Biochemist: The target is a hemagglutinin repeat-containing protein from Xanthomonas, possibly a single domain of it: GKTRVSTTTTTQTIDQQALTAGGNLILSAGNDVNLVAAKLDAGKGLGVSAGNDINASTLTTVDTSDVLETRKRFRQTTSTSDETVHGTEFSAGGNLAMQAGNDITLTAASAATKEGSITLAAGNDVNLLAASE

The starting antibody Fv, numbered sequentially along each chain, is: VH: QVQLKQSGPGLVAPSQSLSITCTVSGFPLFMYIVSWVRQPPGKGLEWLGVIDLNEDEYYNSALKSRLTISKDNSKSQVFLKMNSLQSEDTARYYCASRFGGPDDTAYWGQGTSVTVSA VL: DVLMTQSPLSLPVSLGDQASISCRSSQSLLNSDGDSDLEWYLQKPGQSPKLLIYKASNRASGVPNRFSGSGSGTDFTLKISRVEAEDLGVYYCFQDLYYPYTFGGGTKLEIK

Co-folded model of the target and the binder:
């Protein structure tokens, strides 16, 4: 498959989108790369590079369901609200690499490689955070 | 730390082929643009070619018919092949990389001295 | 091919002097972002080249601030405000806008 390279001079934001490449998938930005509940899938290597920060953040969706319950002498409606946290998913056939000039912050993200390693290099901090639900 | 280590023969007979391997360590190879550069004794630097992030290859105009650059990302190796060597191809051959992101860092191999004996 | 012309070919200096090296390209090196794709390298005797300046004026990491690059388009200058012994060697300009990429012929900075 073909390699896909996406580069910006400032900030690149991937918001709720899926990017797929049969070969390598490489995202690069001069300042920040922001991934909001994104799905990144590379057939081979998956790379993300930012001059400043890489941020993988979440999206919370709310599902509301109403349950009508009928009993002998009355009717009752029960409403429930479920929140689902959607994080960014990284999937690579080979190596998965991230490099940031300052911080890498991954909140509720998943990362998987088929036949490779995961490499994270930040100039300052690598923050791996769980989501609060 | 990213490092480029070169290997290959030092002495080549005329009309034979040159093969040099550049091994990249410290960060995955697929994130680097890798060039080959040579320097004849006492002379300046001459750019030979590059394999970019799209894995497209571009070559020195005068030498392109004799050059092949390829790589194996899983082995972190970049290869230079040059055919039909003559005495004027005697030089020190370098691999050099630039990071495919906004990083300003350039890394160079130690160089491979190649002599084509007449 | 883009021709890169450096001057002078040899630049004898005393330690502490200011040095100025010129590079001219046969074509404009302005890219679509408005930066000039011009780099400066120093090769000290017996060593591999080392990147000093990228995009005409940005110092590479670890390069002392006595080095400065200037110019845009076709005319570029590298200045060393106070030459130190460790600055001696051959300086090359390099363009990476148009394939094939090309080096200048080099400028040897040496002690008088």
């Amino acid at each position: 498959g073909k390699t896909r390279v996406s580069t910006t001079t400032t900030t690149q934001t991937i918001d709720q989108q899926a990017l797929t490449a049969g070969g390598n998938l490489i995202l690069s930005a001069g300042n920040d790369v922001n991934l909001v509940a994104a799905k990144l899938d590379a057939g081979k290597g998956l790379g993300v590079s930012a001059g400043n920060d890489i941020n993988a953040s979440t999206l919370t969706t709310v599902d509301t369901s109403d349950v009508l319950e009928t009993r002998k002498r009355f009717r009752q409606t029960t409403s429930t609200s479920d929140e689902t946290v959607h994080g960014t998913e990284f999937s690579a056939g080979g190596n998965l690499a991230m490099q940031a000039g300052n911080d890498i912050t991954l909140t509720a993200a998943s990362a998987a490689t088929k036949e490779g390693s995961i490499t994270l290099a930040a100039g300052n901090d690598v923050n791996l955070l769980a989501a609060s639900e | 730390q990213v490092q480029l280590k070169q290997s290959g023969p030092g002495l080549v007979a005329p009309s034979q082929s040159l093969s040099i391997t550049c091994t990249v360590s410290g960060f995955p190879l697929f994130m680097y643009i890798v060039s080959w550069v040579r320097q004849p004794p006492g002379k300046g630097l001459e750019w030979l070619g590059v394999i970019d992030l799209n894995e497209d290859e571009y070559y020195n105009s005068a030498l392109k018919s004799r050059l092949t650059i390829s790589k194996d990302n899983s082995k972190s190796q970049v290869f230079l092949k040059m055919n039909s060597l003559q005495s004027e191809d005697t030089a020190r051959y370098y691999c050099a990389s630039r990071f495919g992101g906004p990083d300003d860092t350039a890394y160079w191999g130690q160089g491979t001295s190649v002599t084509v004996s007449a | 091919d883009v021709l890169m012309t450096q001057s002078p070919l040899s630049l004898p200096v005393s330690l502490g002097d200011q040095a100025s090296i010129s590079c001219r390209s046969s074509q404009s090196l302005l890219n679509s972002d408005g930066d000039s794709d011009l780099e400066w390298y120093l090769q000290k005797p017996g060593q591999s080249p080392k990147l000093l300046i990228y995009k005409a004026s940005n110092r590479a990491s670890g390069v002392p601030n006595r080095f400065s690059g200037s110019g845009s388009g076709t005319d570029f200058t590298l200045k060393i405000s106070r030459v130190e012994a460790e600055d001696l060697g051959v300086y090359y300009c390099f363009q990476d806008l148009y394939y094939p990429y090309t080096f200048g012929g080099g400028t040897k900075l040496e002690i008088k």

Structural biologist: All the structures here, and the effect of every change, are computed predictions rather than measurements.

Biochemist: What happens on changing VH glycine 101 to tyrosine, in CDR-H3?

Structural biologist: The glycine only grazes target Ser28 and Ser49. With tyrosine, predicted binding is stronger, and this variant becomes the current lead. Tyr101 lies against target Thr7, Thr9, Ala29 and Gly30, and its backbone hydrogen-bonds to Ser49. The ring probably covers surface that glycine leaves bare, outweighing losses such as the hydrogen bond from VH Glu55 to target Asn24.

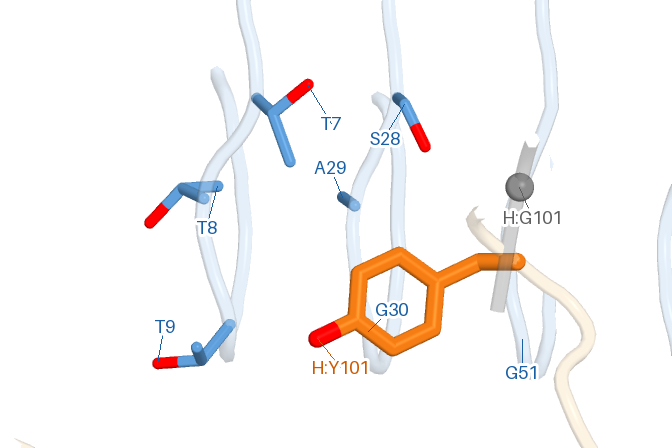
VH glycine 101 to tyrosine near target Thr7, Thr9, Ala29 and Gly30, with the old residue gray, the new one orange and the target blue. Each close-up shows one of several predicted models, with close polar atoms joined by dashes; the text counts only contacts that most of the models share.

Biochemist: And next door, VH proline 102 to glutamine?

Structural biologist: The proline rests on target Ala50, Gly51 and Gln99. Predicted binding is much weaker after the change. Glutamine hydrogen-bonds to target Ser49 and the backbone of Ala50, but VH Tyr101 loses its own bond to Ser49 and its hold on Ala29 and Gly30. Proline's rigidity may be what positions this loop.

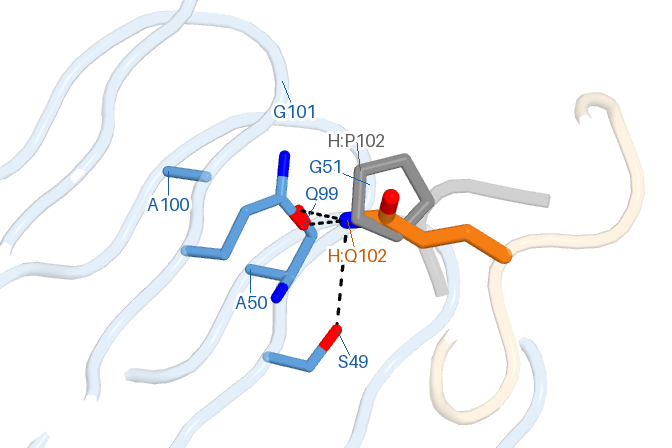
VH proline 102 to glutamine, beside target Ser49, Ala50, Gly51 and Gln99.

Biochemist: In CDR-H1, how does VH phenylalanine 30 to isoleucine fare?

Structural biologist: That ring spreads across target Asn24, Ile26, Gly45, Leu46, Gly47, Asn95 and Ala97. Isoleucine gives far weaker predicted binding. No reliable bound arrangement emerges, so I cannot describe new contacts. Glycines leave room for a flat ring to approach the target's backbone, which a branched side chain may be unable to copy.

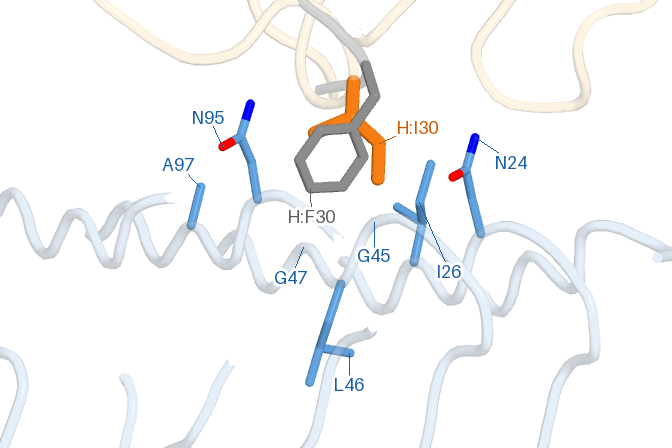
VH phenylalanine 30 to isoleucine, with target Ile26, Gly45, Leu46, Gly47 and Ala97.

Biochemist: What about VH proline 28 to glutamine, in the same loop?

Structural biologist: Pro28 sits against target Asn95, Ala97 and Thr119. Replacing it weakens predicted binding sharply. Glutamine still touches Asn95 and Ala97 and adds a hydrogen bond to Asn95, yet neighboring VH Phe27 comes away from target Ala97, Met98 and Gln99. Again, a new hydrogen bond seems poor compensation for a proline that holds its neighbor in place.

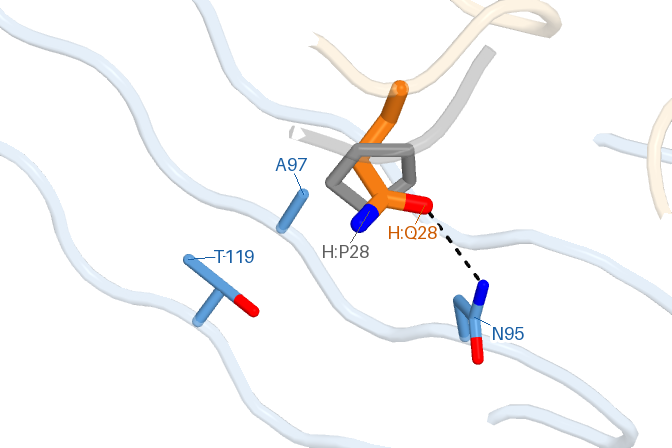
VH proline 28 to glutamine, near target Asn95, Ala97 and Thr119.

Biochemist: Suppose we take VH tyrosine 101 to serine.

Structural biologist: In the current lead, the tyrosine covers target Thr7, Thr9, Ala29 and Gly30 and bonds to Ser49 through its backbone. The serine variant is predicted to bind much more weakly. Ser101 just brushes target Ser28, Ala29 and Ser49, and the backbone bond is gone. A hydroxyl alone apparently cannot stand in for tyrosine's bulk.

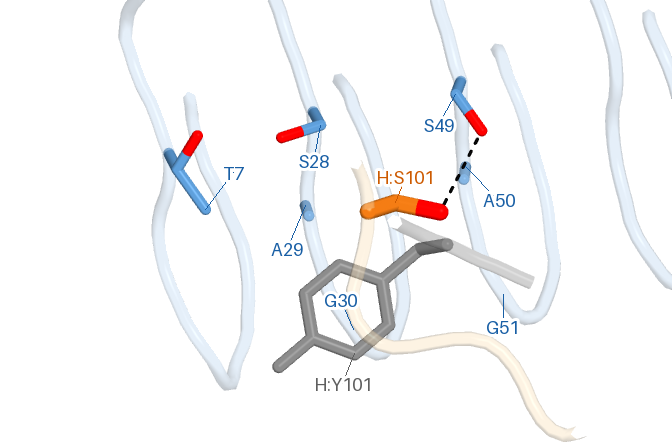
VH tyrosine 101 to serine, among target Thr7, Ser28, Ala29, Gly30 and Ser49.

Biochemist: How about VH proline 102 to isoleucine?

Structural biologist: This again removes the ring touching target Ala50, Gly51 and Gln99. Predicted binding is far weaker. Isoleucine meets target Ser49 and Ala50, while over in CDR-H1, VH Phe27 loses target Met98 and Ala121. Since polar and nonpolar replacements both fare badly, proline's shape and backbone constraint probably matter more than its greasiness.

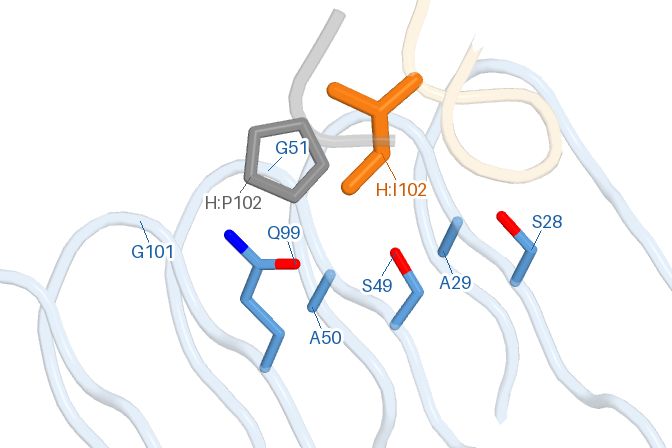
VH proline 102 to isoleucine, alongside target Ser49, Ala50, Gly51 and Gln99.

Biochemist: And VH phenylalanine 30 to leucine?

Structural biologist: The phenylalanine occupies that broad patch around target Ile26, Gly47 and Ala97. With leucine, predicted binding falls steeply. As with isoleucine, the complex is too uncertain to read contacts from. Moving the branch point does not help, which suggests that the patch needs the ring's size or flatness.

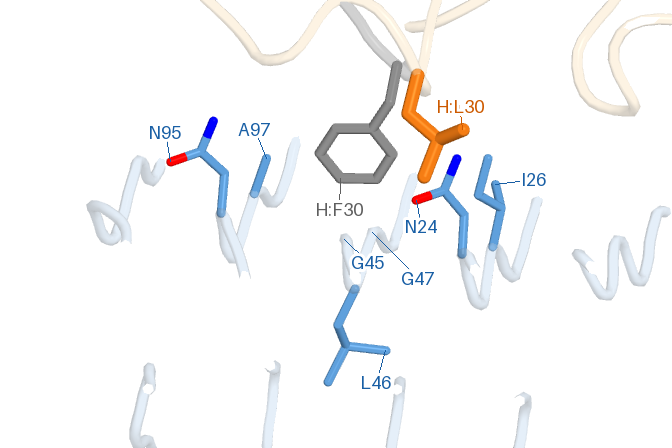
VH phenylalanine 30 to leucine, overlaid on the current lead's pose near target Ile26, Gly45, Gly47 and Ala97.

Biochemist: What does VH phenylalanine 27 to tyrosine do?

Structural biologist: Phe27, in CDR-H1, contacts target Ala97, Met98, Gln99, Thr119 and Ala121. The added hydroxyl makes predicted binding much weaker. Tyrosine keeps Gln99, Thr119 and Ala121 but loses Ala97 and Met98, and VH Pro102 parts from target Gln99. The ring may shift to accommodate the hydroxyl, though these modest differences do not fully explain so large a drop.

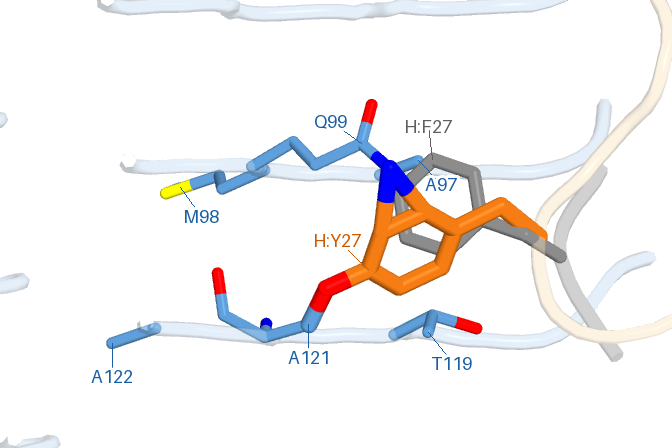
VH phenylalanine 27 to tyrosine, with target Ala97, Met98, Gln99, Thr119 and Ala121.

Biochemist: Then VH phenylalanine 27 to glutamine?

Structural biologist: Here the ring bridging the target's strands at Ala97 and Ala121 gives way to a flexible amide. Far weaker binding is predicted. Glutamine reaches only target Gln99. VH Pro28 also loses target Asn95 and Thr119, and VH Phe30 loses Ala97, so Phe27 probably helps seat the whole loop.

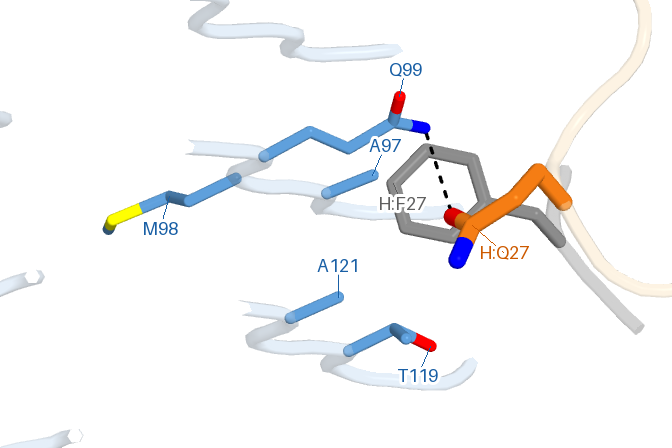
VH glutamine replacing phenylalanine 27, near target Ala97, Gln99, Thr119 and Ala121.

Biochemist: And VH phenylalanine 27 to leucine?

Structural biologist: That puts a smaller hydrophobe in place of the ring on target Ala97, Gln99, Ala121 and their neighbors. Predicted binding is weaker, though less drastically than with tyrosine or glutamine. Leucine retains only Gln99, and VH Pro28, Phe30 and Met31 each lose some contact. The site seems to prefer a wholly nonpolar side chain, ideally with phenylalanine's reach.

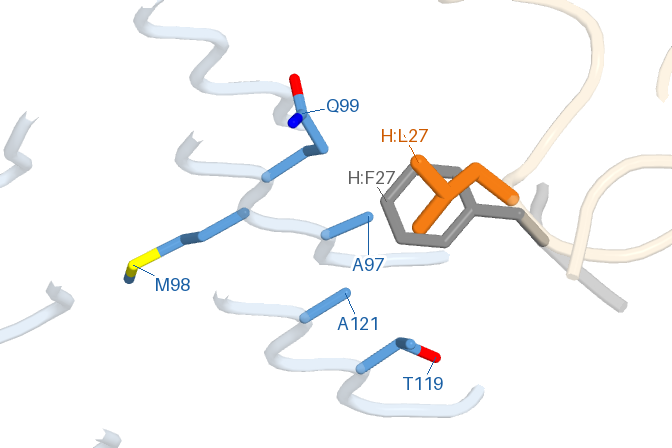
VH phenylalanine 27 to leucine, beside target Ala97, Met98, Gln99 and Ala121.

Biochemist: Back in CDR-H3, what comes of VH glycine 100 to glutamine?

Structural biologist: The glycine makes only glancing contact with target Ser28. Glutamine brings stronger predicted binding, so it joins VH Tyr101 in the current lead. The new side chain lies against target Thr7. It probably helps by adding contact where there was almost none, and an amide suits a threonine's partly polar surface.

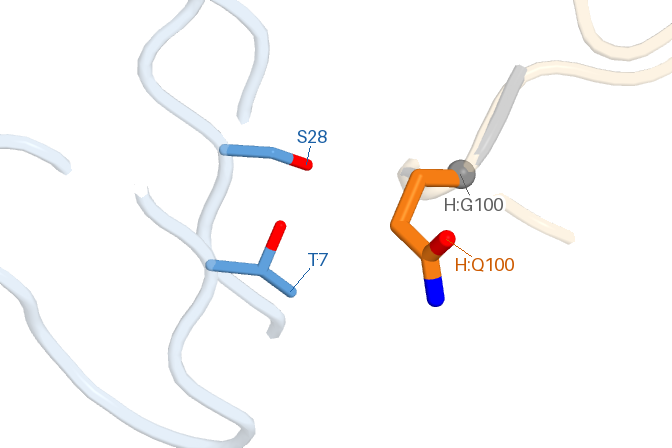
VH glycine 100 to glutamine, near target Thr7 and Ser28.

Biochemist: What about VH phenylalanine 99 to leucine?

Structural biologist: This phenylalanine leans on target Gln99. Predicted binding is essentially unchanged, and the current lead keeps Phe99. Leucine touches the same residue. Elsewhere, VH Tyr101 picks up target Thr7 and Thr9, while VH Phe27 loses target Ala121 and VH Pro28 loses Thr119. So limited a contact apparently does not require an aromatic ring.

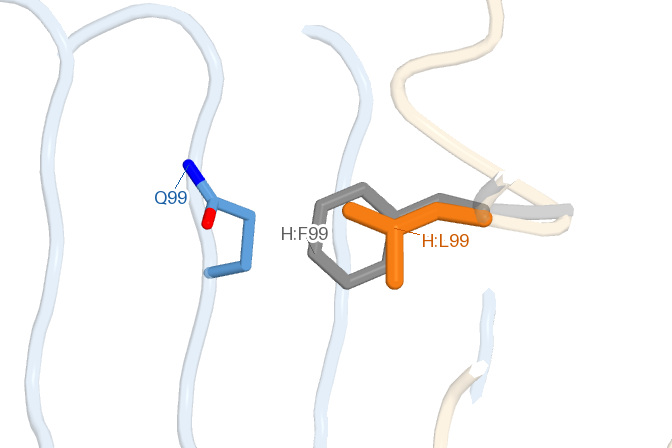
VH phenylalanine 99 to leucine, next to target Gln99.

Biochemist: And VH tyrosine 101 to methionine?

Structural biologist: With VH Gln100 beside it, the tyrosine now rests on target Ser28, Ala29 and Gly30, keeping its backbone bond to Ser49. Predicted binding is stronger with methionine, which is carried into the current lead. Met101 preserves that bond and spans target Thr7, Thr9, Ser28 and Ala29. VH Phe99 and Pro102 gain contact with target Ser49, although some contacts go, including VL Asp33 with target Thr9. A flexible chain may follow this surface better than a rigid ring.

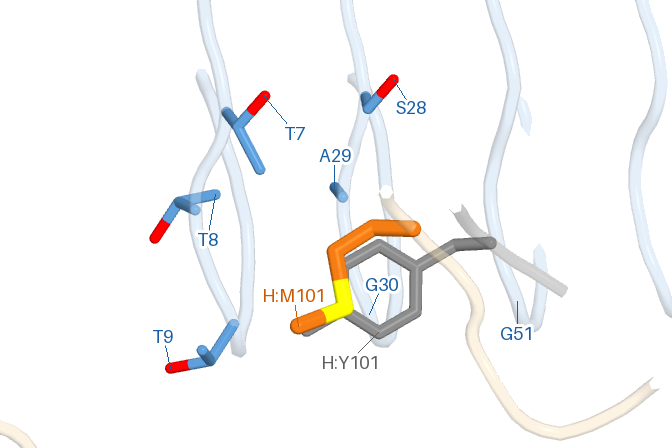
VH tyrosine 101 to methionine, among target Thr7, Thr9, Ser28, Ala29 and Gly30.

Biochemist: How does VH methionine 31 to glutamine turn out?

Structural biologist: Met31, in CDR-H1, nestles against target Ile26, Gly47 and Val48. The change leaves predicted binding far weaker. There is no trustworthy model of the bound variant, so the reason is tentative. Glutamine is similar in length, but its amide would probably give up water without finding partners on this largely nonpolar patch.

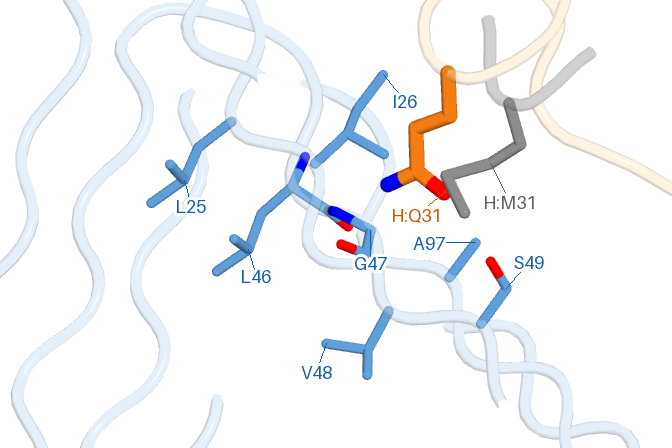
VH methionine 31 to glutamine, overlaid on the current lead's pose near target Ile26, Gly47 and Val48.

Biochemist: What if we change VH methionine 101 to valine?

Structural biologist: The methionine stretches over target Thr7, Thr9, Ser28 and Ala29, with its backbone bonded to Ser49. Valine is predicted to bind more weakly. It keeps the bond, Thr7 and Ala29, but misses Thr9 and Ser28. VH Gln100 also slips off target Thr7, and VH Phe99 off Ser49. Valine seems suitably nonpolar but too short.

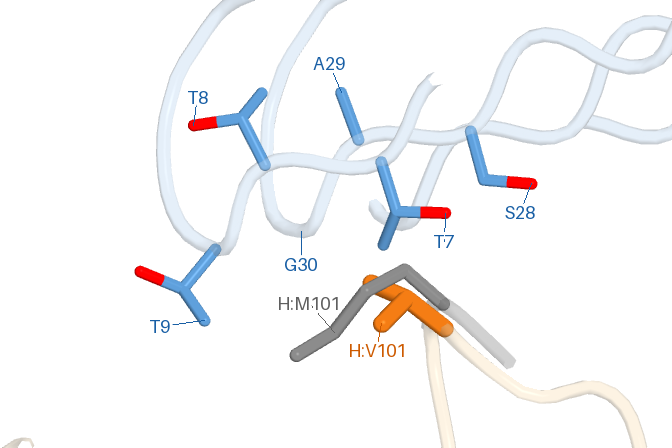
VH methionine 101 to valine, with target Thr7, Thr9, Ser28 and Ala29.

Biochemist: And VH methionine 101 to glycine?

Structural biologist: That restores the starting residue, removing the side chain on target Thr7, Thr9, Ser28 and Ala29. Predicted binding becomes much weaker. Glycine scarcely meets target Ser28 and Ser49, the backbone bond disappears, and VH Gln100 loses a hydrogen bond it makes to target Thr7 in the current lead. A substantial side chain here probably steadies its neighbor too.

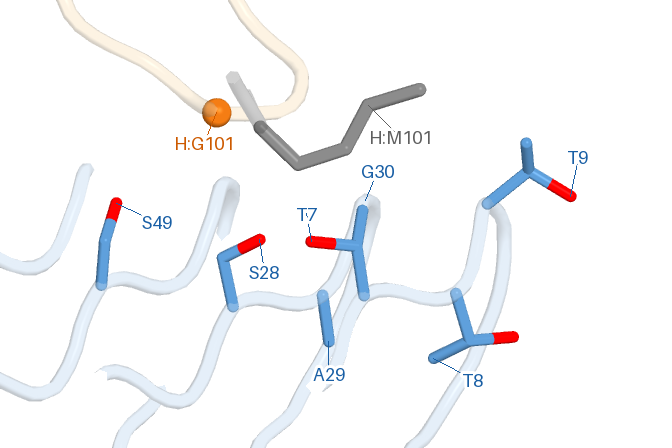
VH methionine 101 to glycine, near target Thr7, Thr9, Ser28, Ala29 and Ser49.

Biochemist: Which design comes out best overall?

Structural biologist: The one combining VH glycine 100 to glutamine with VH glycine 101 to methionine, reached by way of tyrosine. Its predicted binding is far stronger than the starting design's, and its interface is modelled with confidence. Its sequence is: VH: QVQLKQSGPGLVAPSQSLSITCTVSGFPLFMYIVSWVRQPPGKGLEWLGVIDLNEDEYYNSALKSRLTISKDNSKSQVFLKMNSLQSEDTARYYCASRFQMPDDTAYWGQGTSVTVSA VL: DVLMTQSPLSLPVSLGDQASISCRSSQSLLNSDGDSDLEWYLQKPGQSPKLLIYKASNRASGVPNRFSGSGSGTDFTLKISRVEAEDLGVYYCFQDLYYPYTFGGGTKLEIK

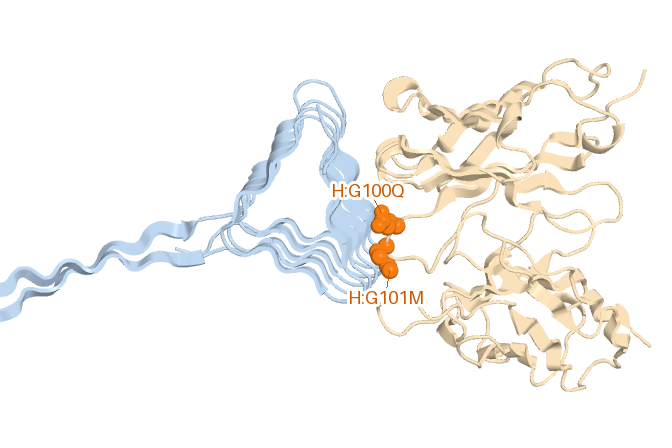
The final complex, with the target pale blue, the binder pale orange and the changed side chains, VH Gln100 and Met101, as orange spheres.

Biochemist: So what does this target want from a binder?

Structural biologist: The predictions favor covering its strands, rich in small residues, with well-fitted, mostly nonpolar side chains from VH. In CDR-H1, that means Phe27 over target Ala97 and Ala121, Phe30 over the Gly45 to Gly47 stretch, and Met31 against Ile26 and Val48. VH Leu53 also touches target Val5 and Ile26, but is untested.

In CDR-H3, they favor glutamine at VH 100, hydrogen-bonding to target Thr7, and a long side chain at VH 101, preferably methionine, reaching target Thr7 and Thr9 while its backbone bonds to Ser49. VH 99 accepts phenylalanine or leucine.

They argue against replacing VH Pro28 or Pro102, even for new hydrogen bonds, against aliphatic substitutes for VH Phe27 or Phe30, against polar groups at VH 27 or 31, and against short side chains at VH 101.